# A nanobody against a STAS/SEC14 domain protein

The starting design is a 113-residue nanobody that sits on a STAS/SEC14 domain-containing protein from Flavobacteriaceae. Its CDR1 and CDR2 lie along the target's N57 to D60, where a helix runs into a loop. Binder W47, T50 and I98 gather around the target's F15, and CDR3 reaches on to target G30, L66 and L138. All the structures and binding effects described here are computed, not measured.

Target sequence: MFQSLKNSPFYKEAFNQLSYSFGTFYLFPGFVVAEINEGVVFSWEDHGKTVTEDIGNLYDENGEGLIYITNRVHNYSVNPIGWLQFYKSKYKLKAYVIVTYSKKGYSNTLLEKLFMSANIYRFTALEKAIEWAKKECLVSTSN

Starting nanobody, numbered sequentially along the chain: EVQLVESGGGVVQPGGSLRLSCVASRIDYELKSMAWYRQTPGNQRDWLATISRKLYTSYADSVKGRFTVSRDNAKNTVYLQMNSLRPEDTALYYCRDIVKAYWGQGTLVTVSS

Predicted structure:
Amino acid sequence: MFQSLKNSPFYKEAFNQLSYSFGTFYLFPGFVVAEINEGVVFSWEDHGKTVTEDIGNLYDENGEGLIYITNRVHNYSVNPIGWLQFYKSKYKLKAYVIVTYSKKGYSNTLLEKLFMSANIYRFTALEKAIEWAKKECLVSTSN
Amino acid sequence: EVQLVESGGGVVQPGGSLRLSCVASRIDYELKSMAWYRQTPGNQRDWLATISRKLYTSYADSVKGRFTVSRDNAKNTVYLQMNSLRPEDTALYYCRDIVKAYWGQGTLVTVSS
């Protein structure tokens, strides 16, 4: 049983990988899997703005069609005000998907719900989150 | 609704080259970040290459060095240049938008002696 994306059978399916000192982002058609390092205090100014701009450039997208999967294999915290800056910068998400493996990992996400405008989904297995995201990406709303 | 149209497939001998093209069916739709895939019977579609409008590219290990993805934004067209073709490259080739699930019918490439 795997928890990290790199050790999963899905690793080969990513078309790109963005690696930063604070975490790694795996890019898939229609969704992103993020794994932030232990102990990081994730903020818009220090982390989120740069990542969001890089991802937006690679997808040519403001995020409206993108599912964001946060795979919480490590314990870190998010400054939840960062989501306000994200939306003020005209970015969006199709869905915010949380994969947690502990009660503490889930508790760290609770304040983000107050600032998140996208639908939030919770999983306890990375495989199930990815399979869900793939199904969501196969359905075209414009067809 | 947007339909993608692949073209440029055909029959070539091993070591040969082909250039595939991908356009949108609607004249008012500008291609965004696009990817090439291929599929053999009974198998899933395999990712090959991706290109963004800002010309960021990435390639699968199986085709790196032999295939080159490119685009002409003035013509709203994405290309896949396939060199040093091998029999195992025989497949139906698709382009797609890497965010939305817009696929075409594909273009067939057959590599045989």
């Amino acid at each position: 049983m795997f928890q990290s994306l790199k050790n999963s059978p899905f690793y080969k399916e990513a078309f790109n990988q963005l690696s930063y000192s604070f975490g790694t982002f795996y890019l898939f058609p229609g969704f992103v899997v993020a794994e932030i390092n232990e102990g990081v205090v994730f903020s818009w100014e220090d982390h989120g703005k740069t990542v969001t701009e890089d991802i937006g450039n690679l997808y040519d997208e403001n995020g409206e069609g993108l599912i964001y999967i946060t795979n919480r294999v490590h314990n870190y915290s998010v400054n939840p005000i960062g989501w306000l800056q994200f939306y003020k910068s005209k970015y969006k998400l199709k869905a915010y998907v949380i994969v947690t493996y502990s009660k503490k990992g889930y508790s760290n996400t609770l304040l983000e719900k107050l600032f998140m405008s996208a639908n939030i989904y919770r999983f306890t297995a990375l495989e199930k989150a990815i399979e869900w995201a793939k199904k969501e990406c196969l359905v075209s709303t414009s067809n | 609704e947007v339909q993608l149209v692949e073209s440029g497939g055909g029959v070539v001998q091993p070591g040969g080259s082909l250039r595939l093209s991908c356009v949108a069916s609607r004249i008012d739709y500008e291609l965004k970040s696009m990817a090439w895939y291929r599929q053999t019977p009974g198998n899933q579609r395999d990712w090959l290459a991706t290109i963004s409008r800002k010309l960021y590219t990435s390639y699968a290990d199986s085709v790196k060095g032999r295939f080159t993805v490119s685009r002409d934004n003035a013509k709203n067209t994405v290309y896949l240049q396939m060199n040093s073709l091998r029999p195992e490259d025989t497949a139906l080739y698709y382009c797609r938008d890497i965010v939305k699930a817009y696929w075409g019918q594909g273009t067939l490439v057959t590599v045989s002696s």

Each design is made from, and compared with, the best so far: the incumbent.

## The target's F15 strand and D60 loop

With S58→L/R96→K, predicted affinity falls sharply. Binder S58 in CDR2 hydrogen-bonds to the backbone of target F15, which a leucine side chain cannot do, while R96 only grazes target P29. The variant cannot be placed reliably, so the lost bond is just a suspect.

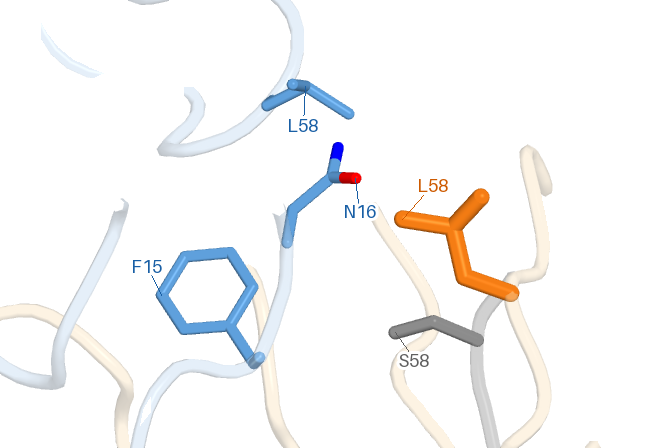
Binder S58→L near target F15, N16 and L58, with the old side chain gray, the new one orange and target residues blue. These views use one predicted model apiece and draw its polar contacts as dashes; the description keeps to bonds found in a majority of the models.

S33→G/T50→S/Y102→Q reduces predicted binding. In CDR1, S33 packs against target Y59 and hydrogen-bonds to target L58 and D60; glycine keeps only the backbone bond to D60. Serine at 50 lacks threonine's methyl and scarcely reaches target F15, and position 102 stays clear of the target. New framework contacts with target E13 and A14 apparently do not make up for the thinner packing.

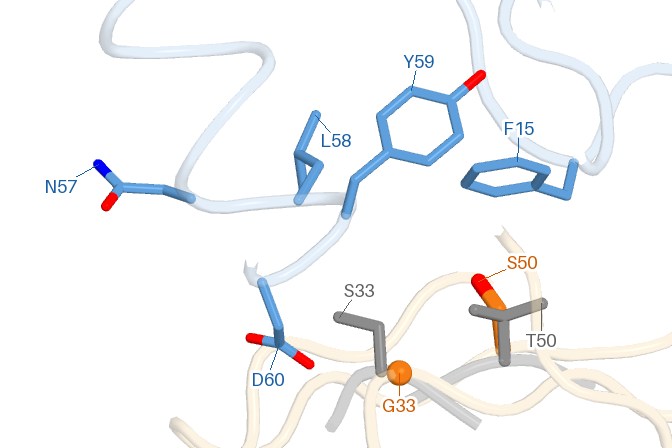
Binder S33→G and T50→S with target F15, L58, Y59 and D60.

The modelled interaction gets much weaker with S33→P/Y102→R, and no dependable pose emerges. Proline has no backbone NH to donate and constrains the loop, so it plausibly disrupts the bond from binder 33 to target D60. Y102 has no steady contact to lose, though its substitution may still contribute.

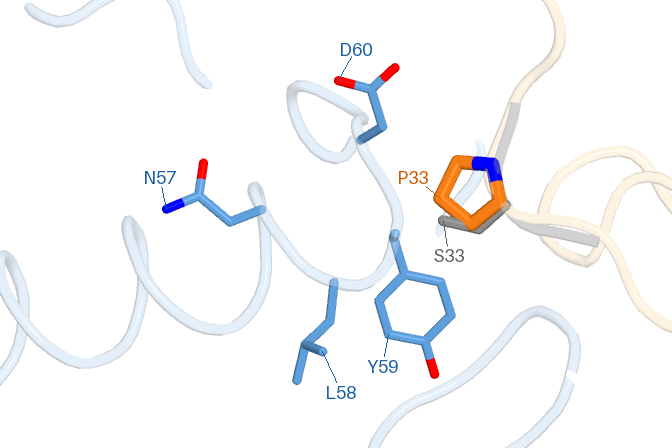
Binder S33→P beside target N57, L58, Y59 and D60.

K32→R/S33→A improves predicted binding and becomes the incumbent. Where K32 only packs against target D60, arginine forms a salt bridge with target E61. Alanine gives up the serine's side-chain hydrogen bonds but packs on target Y59 and D60 and keeps the backbone bond. The hydroxyl therefore looks dispensable here, although the gain belongs to the pair.

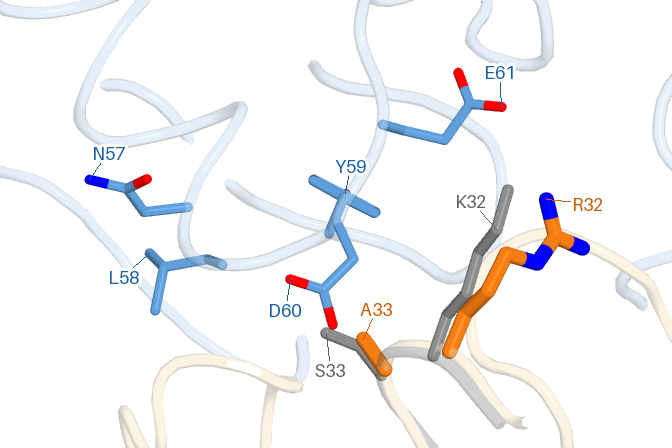
Binder K32→R and S33→A with target L58, Y59, D60 and E61.

## CDR2 and CDR3 around the target's N57 helix

The S52→W/Y56→L design scores far below the incumbent and has no convincing pose. Binder S52 bonds to the backbone of target N57 and packs on target L58, while Y56 lies against both. Tryptophan may be too large for the serine's place, and leucine removes a flat aromatic surface.

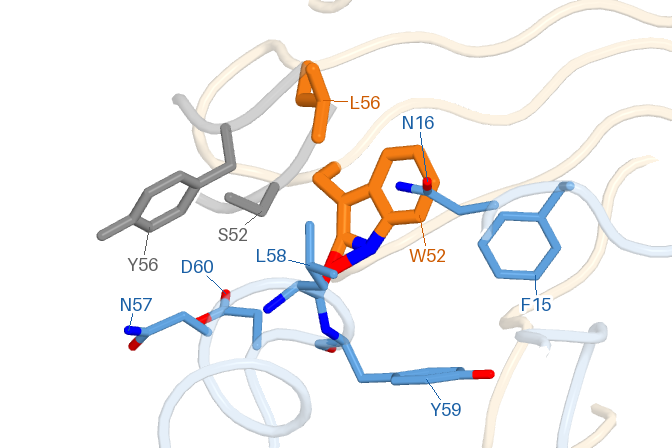
Binder S52→W and Y56→L with target N57, L58, Y59 and D60.

Predicted affinity decreases steeply with S52→T/V99→K. Threonine barely meets the helix that S52 holds. In CDR3, V99 nestles among target Y59, E61, G65 and L66; lysine keeps Y59 and L66, bridges to E61 and bonds to the E64 backbone. But the nanobody shifts, losing its R32 salt bridge and its A33 packing on Y59. Even with binder K100 now pairing with target E64, the new charge pairs seem a poor trade for the original seating.

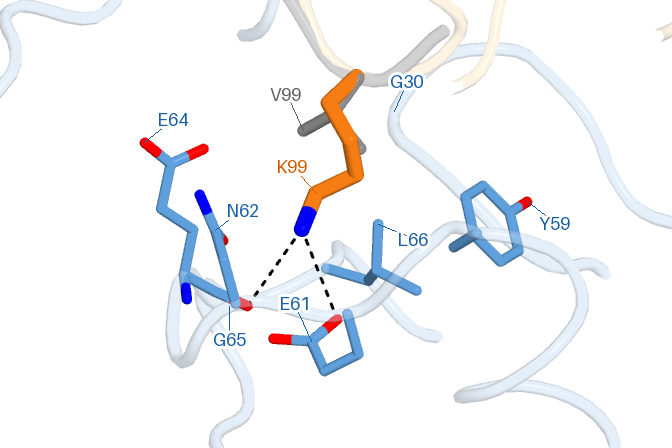
Binder V99→K among target Y59, E61, E64, G65 and L66.

For R53→T/Y56→T/I98→N, predicted binding is greatly reduced. No pose is trustworthy, but the old contacts suggest why: R53 packs on target D60, Y56 covers the helix, and I98 lies against target F15 and Y59. All three get smaller, and asparagine brings a polar amide to an aromatic patch.

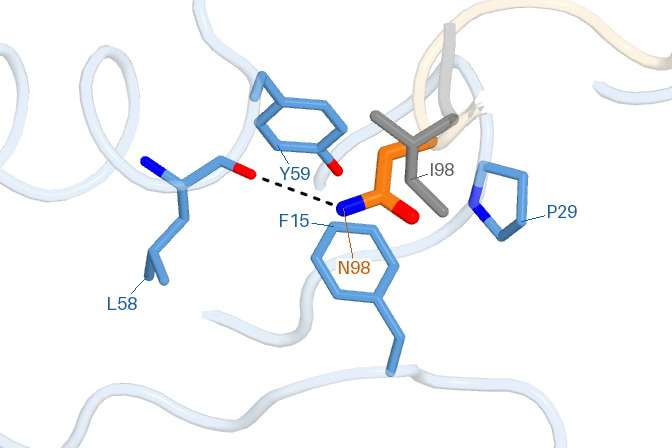
Binder I98→N near target F15, P29, L58 and Y59.

R32→H/V99→T/A101→W also scores far lower, without a reliable placement. Histidine is shorter than arginine and mostly neutral, so it is unlikely to keep the bridge to target E61. Threonine adds a hydroxyl beside target Y59 and L66, and tryptophan puts a large ring where alanine meets target L138. Any of these could be responsible.

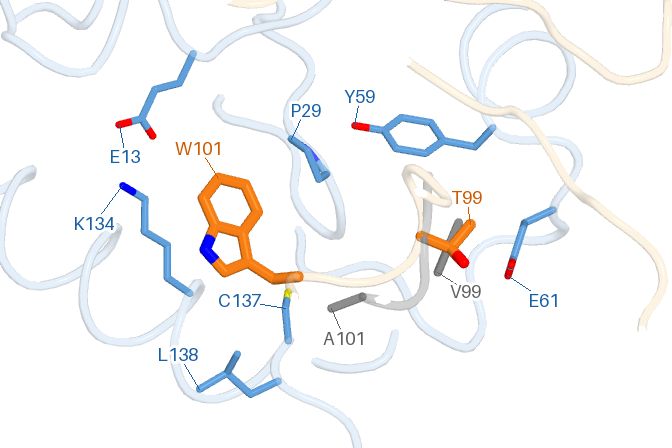
Binder V99→T and A101→W with target P29, Y59, E61, C137 and L138.

## The aromatic patch at target F15 and Y59

T50→Y/Y56→F/I98→W makes the modelled interaction far weaker and leaves the pose uncertain. Binder T50 and I98 both already touch target F15, so enlarging them together probably overcrowds it. The cost, if any, of removing the Y56 hydroxyl cannot be separated out.

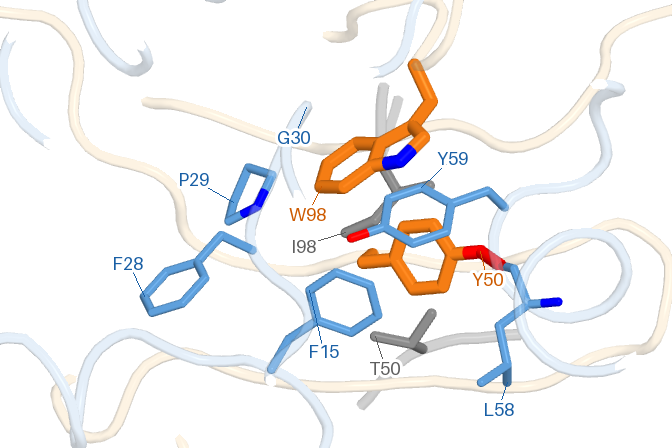
Binder T50→Y and I98→W around target F15, P29, L58 and Y59.

With S58→G/I98→A, predicted affinity falls a long way. Alanine keeps the backbone bond to target G30 but loses isoleucine's packing on target F15 and Y59. Glycine gives up only a marginal contact. The pose shifts and binder A101 leaves target L138, suggesting that the backbone bond alone cannot seat CDR3.

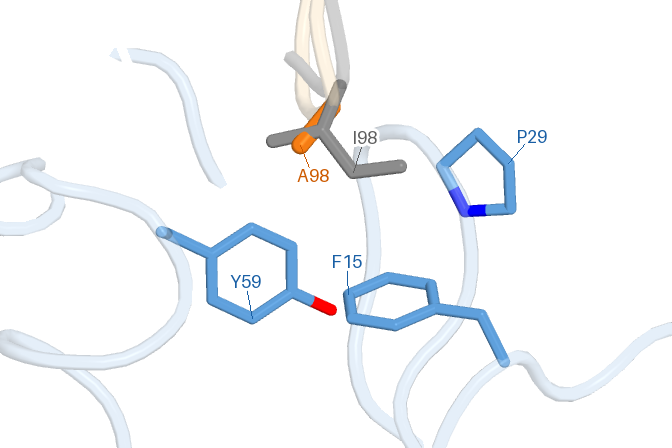
Binder I98→A facing target F15, P29 and Y59.

Y56→W/I98→T scores below the incumbent. Threonine, branched like isoleucine, keeps the same target partners, F15, Y59 and G30, though it offers the rings less nonpolar surface. Tryptophan retains target L58 but loses N57, and binder A33 stops packing on target D60. These small losses may add up.

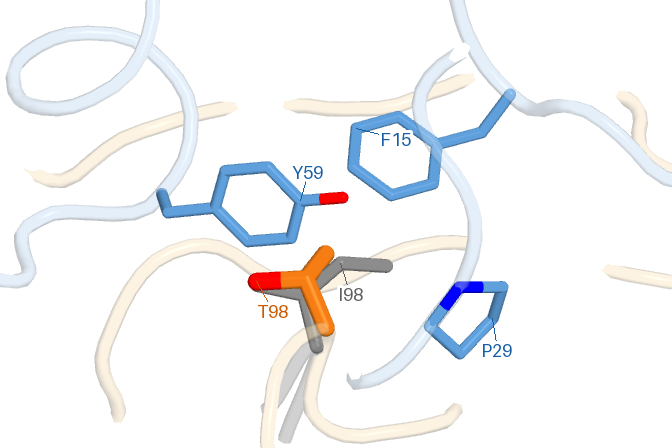
Binder I98→T against target F15, P29 and Y59.

Predicted affinity rises with S58→N/I98→L, making this the new incumbent. Binder S58 by now only brushes the target's strand, and the longer asparagine restores a hydrogen bond to the F15 backbone. Leucine keeps target F15 and the G30 bond but loses Y59. The contacts point toward asparagine as the source of the gain, though it is not tested alone.

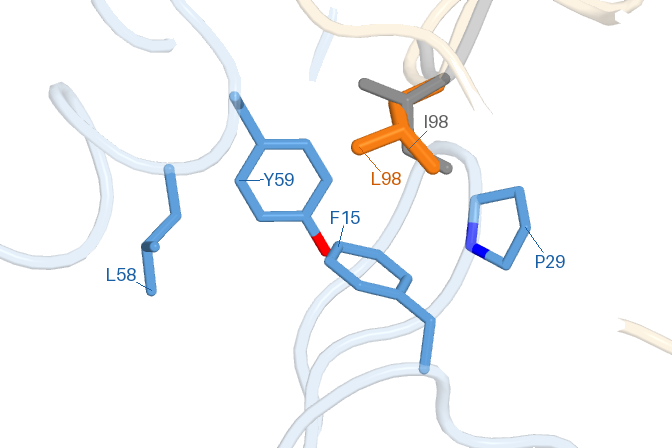
Binder I98→L with target F15, P29, L58 and Y59.

## CDR3 and the target's C-terminal helix

T50→I/A101→S/Y102→S sharply reduces predicted binding. Isoleucine still packs on target F15, serine at 101 meets target C137 and L138 more fully than alanine does, and 102 remains out of contact. Binder Y56 loses its packing on target N57, but the contacts do not explain so large a drop.

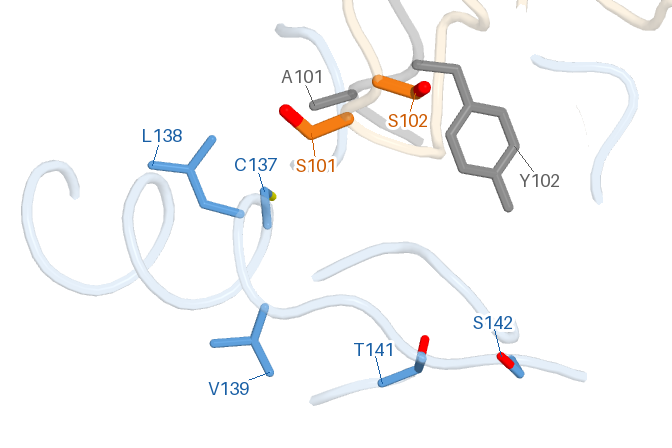
Binder A101→S and Y102→S near target C137, L138 and V139.

The T50→G/V99→T/A101→G design scores far below the incumbent, with no credible pose. Glycine removes the side chain that touches target F15 from binder 50 and may loosen CDR3 at 101. Threonine again makes position 99 more polar beside target Y59 and L66. Each plausibly erodes nonpolar packing.

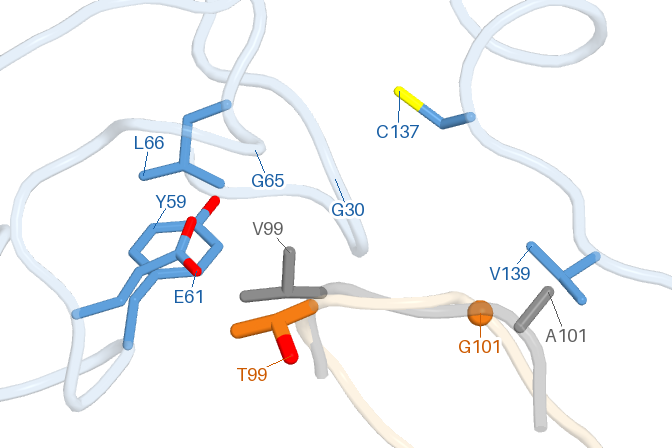
Binder V99→T and A101→G with target Y59, E61, G65, L66 and C137.

Predicted affinity increases with L98→I/K100→R/A101→L, and this design takes over as incumbent. Isoleucine packs on target P29 and Y59 as well as F15. Arginine forms a salt bridge with target E61, where lysine has no steady contact. Leucine turns alanine's glancing touch into packing against target P29, C137 and L138, a nonpolar surface suited to it. Binder N58 also gains target N16, while A33 loses its packing on target D60. Any of the three substitutions could contribute to the gain.

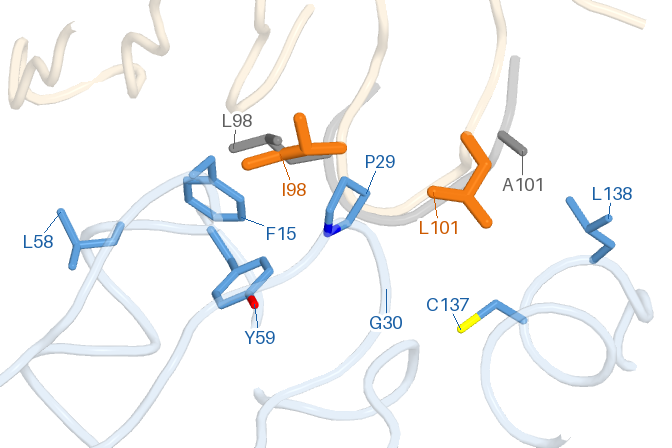
Binder L98→I and A101→L with target F15, P29, Y59, C137 and L138.

## The target's N57 to E61 stretch

With A33→L/Y56→D, the modelled interaction gets much weaker. Leucine reaches target F15, L58 and Y59, but the backbone bond from 33 to target D60 disappears, as do those from binder R53 to D60 and I98 to target G30. Aspartate keeps only target L58, a poor partner for a charge. R53 gains a salt bridge with D60, yet the extra bulk at 33 may be prying the backbones apart.

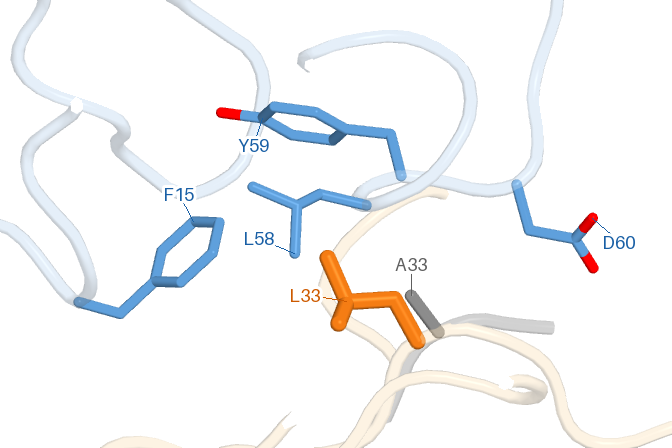
Binder A33→L among target F15, L58, Y59 and D60.

K54→Q/R100→Y lowers predicted affinity. Glutamine reproduces lysine's hydrogen bond and packing with target N57. Tyrosine hydrogen-bonds to target E61 and packs on E61 and G65, but cannot form arginine's salt bridge, and binder N58 loses target N16. Losing positive charge near the acidic loop is a likely explanation.

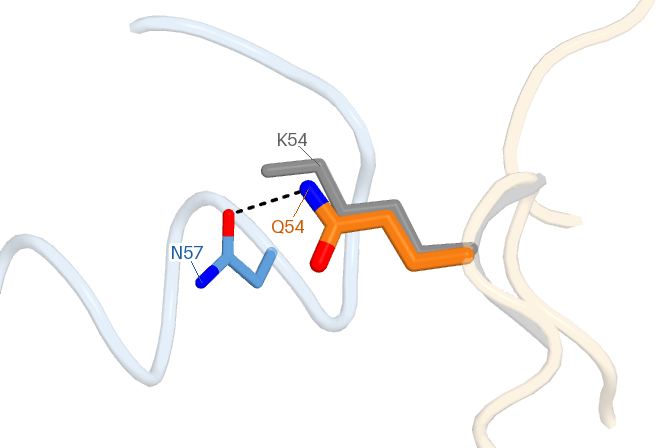
Binder K54→Q beside target N57.

## What the target's surface favors

The best design overall carries K32→R/S33→A/S58→N/K100→R/A101→L, with isoleucine restored at 98. It scores far above the start, and its interface is modelled with confidence.

Final nanobody: EVQLVESGGGVVQPGGSLRLSCVASRIDYELRAMAWYRQTPGNQRDWLATISRKLYTNYADSVKGRFTVSRDNAKNTVYLQMNSLRPEDTALYYCRDIVRLYWGQGTLVTVSS

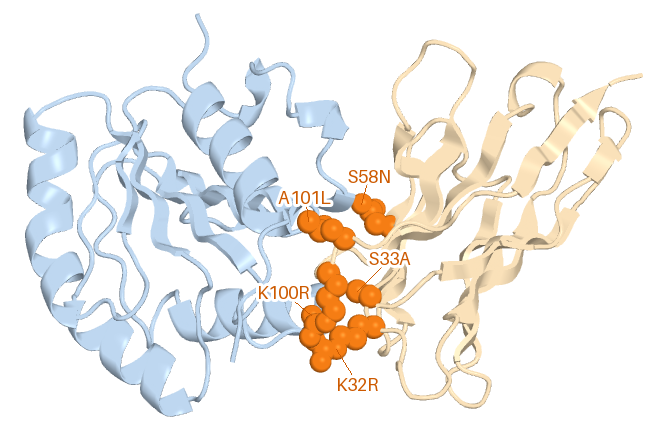
The whole final complex, with the target pale blue, the binder pale orange and side chains that differ from the start as orange spheres.

The predictions favor medium-sized aliphatic side chains on the target's nonpolar surface: isoleucine or leucine at binder 98 against F15, valine at 99 against Y59 and L66, and leucine at 101 against P29, C137 and L138. Binder W47 and T50 complete the packing on F15. Around this core, they favor arginines at 32 and 100 to pair with target E61, and asparagine at 58 to bond to the target's F15 backbone.

Alanine at binder 33 suits the close approach to target Y59 and D60, while S52, K54 and Y56 hold the N57 helix. The backbone bonds from binder 33 and 53 to target D60, and from 98 to target G30, appear worth preserving.

The predictions disfavor glycine, proline or bulk at 33, very small, polar or oversized residues at 98, and polar residues at 99. Every design that replaces T50, S52 or Y56 also scores lower. Since substitutions always come in groups, these preferences are inferences, but together they suggest that a new contact helps only if the nanobody keeps its seating.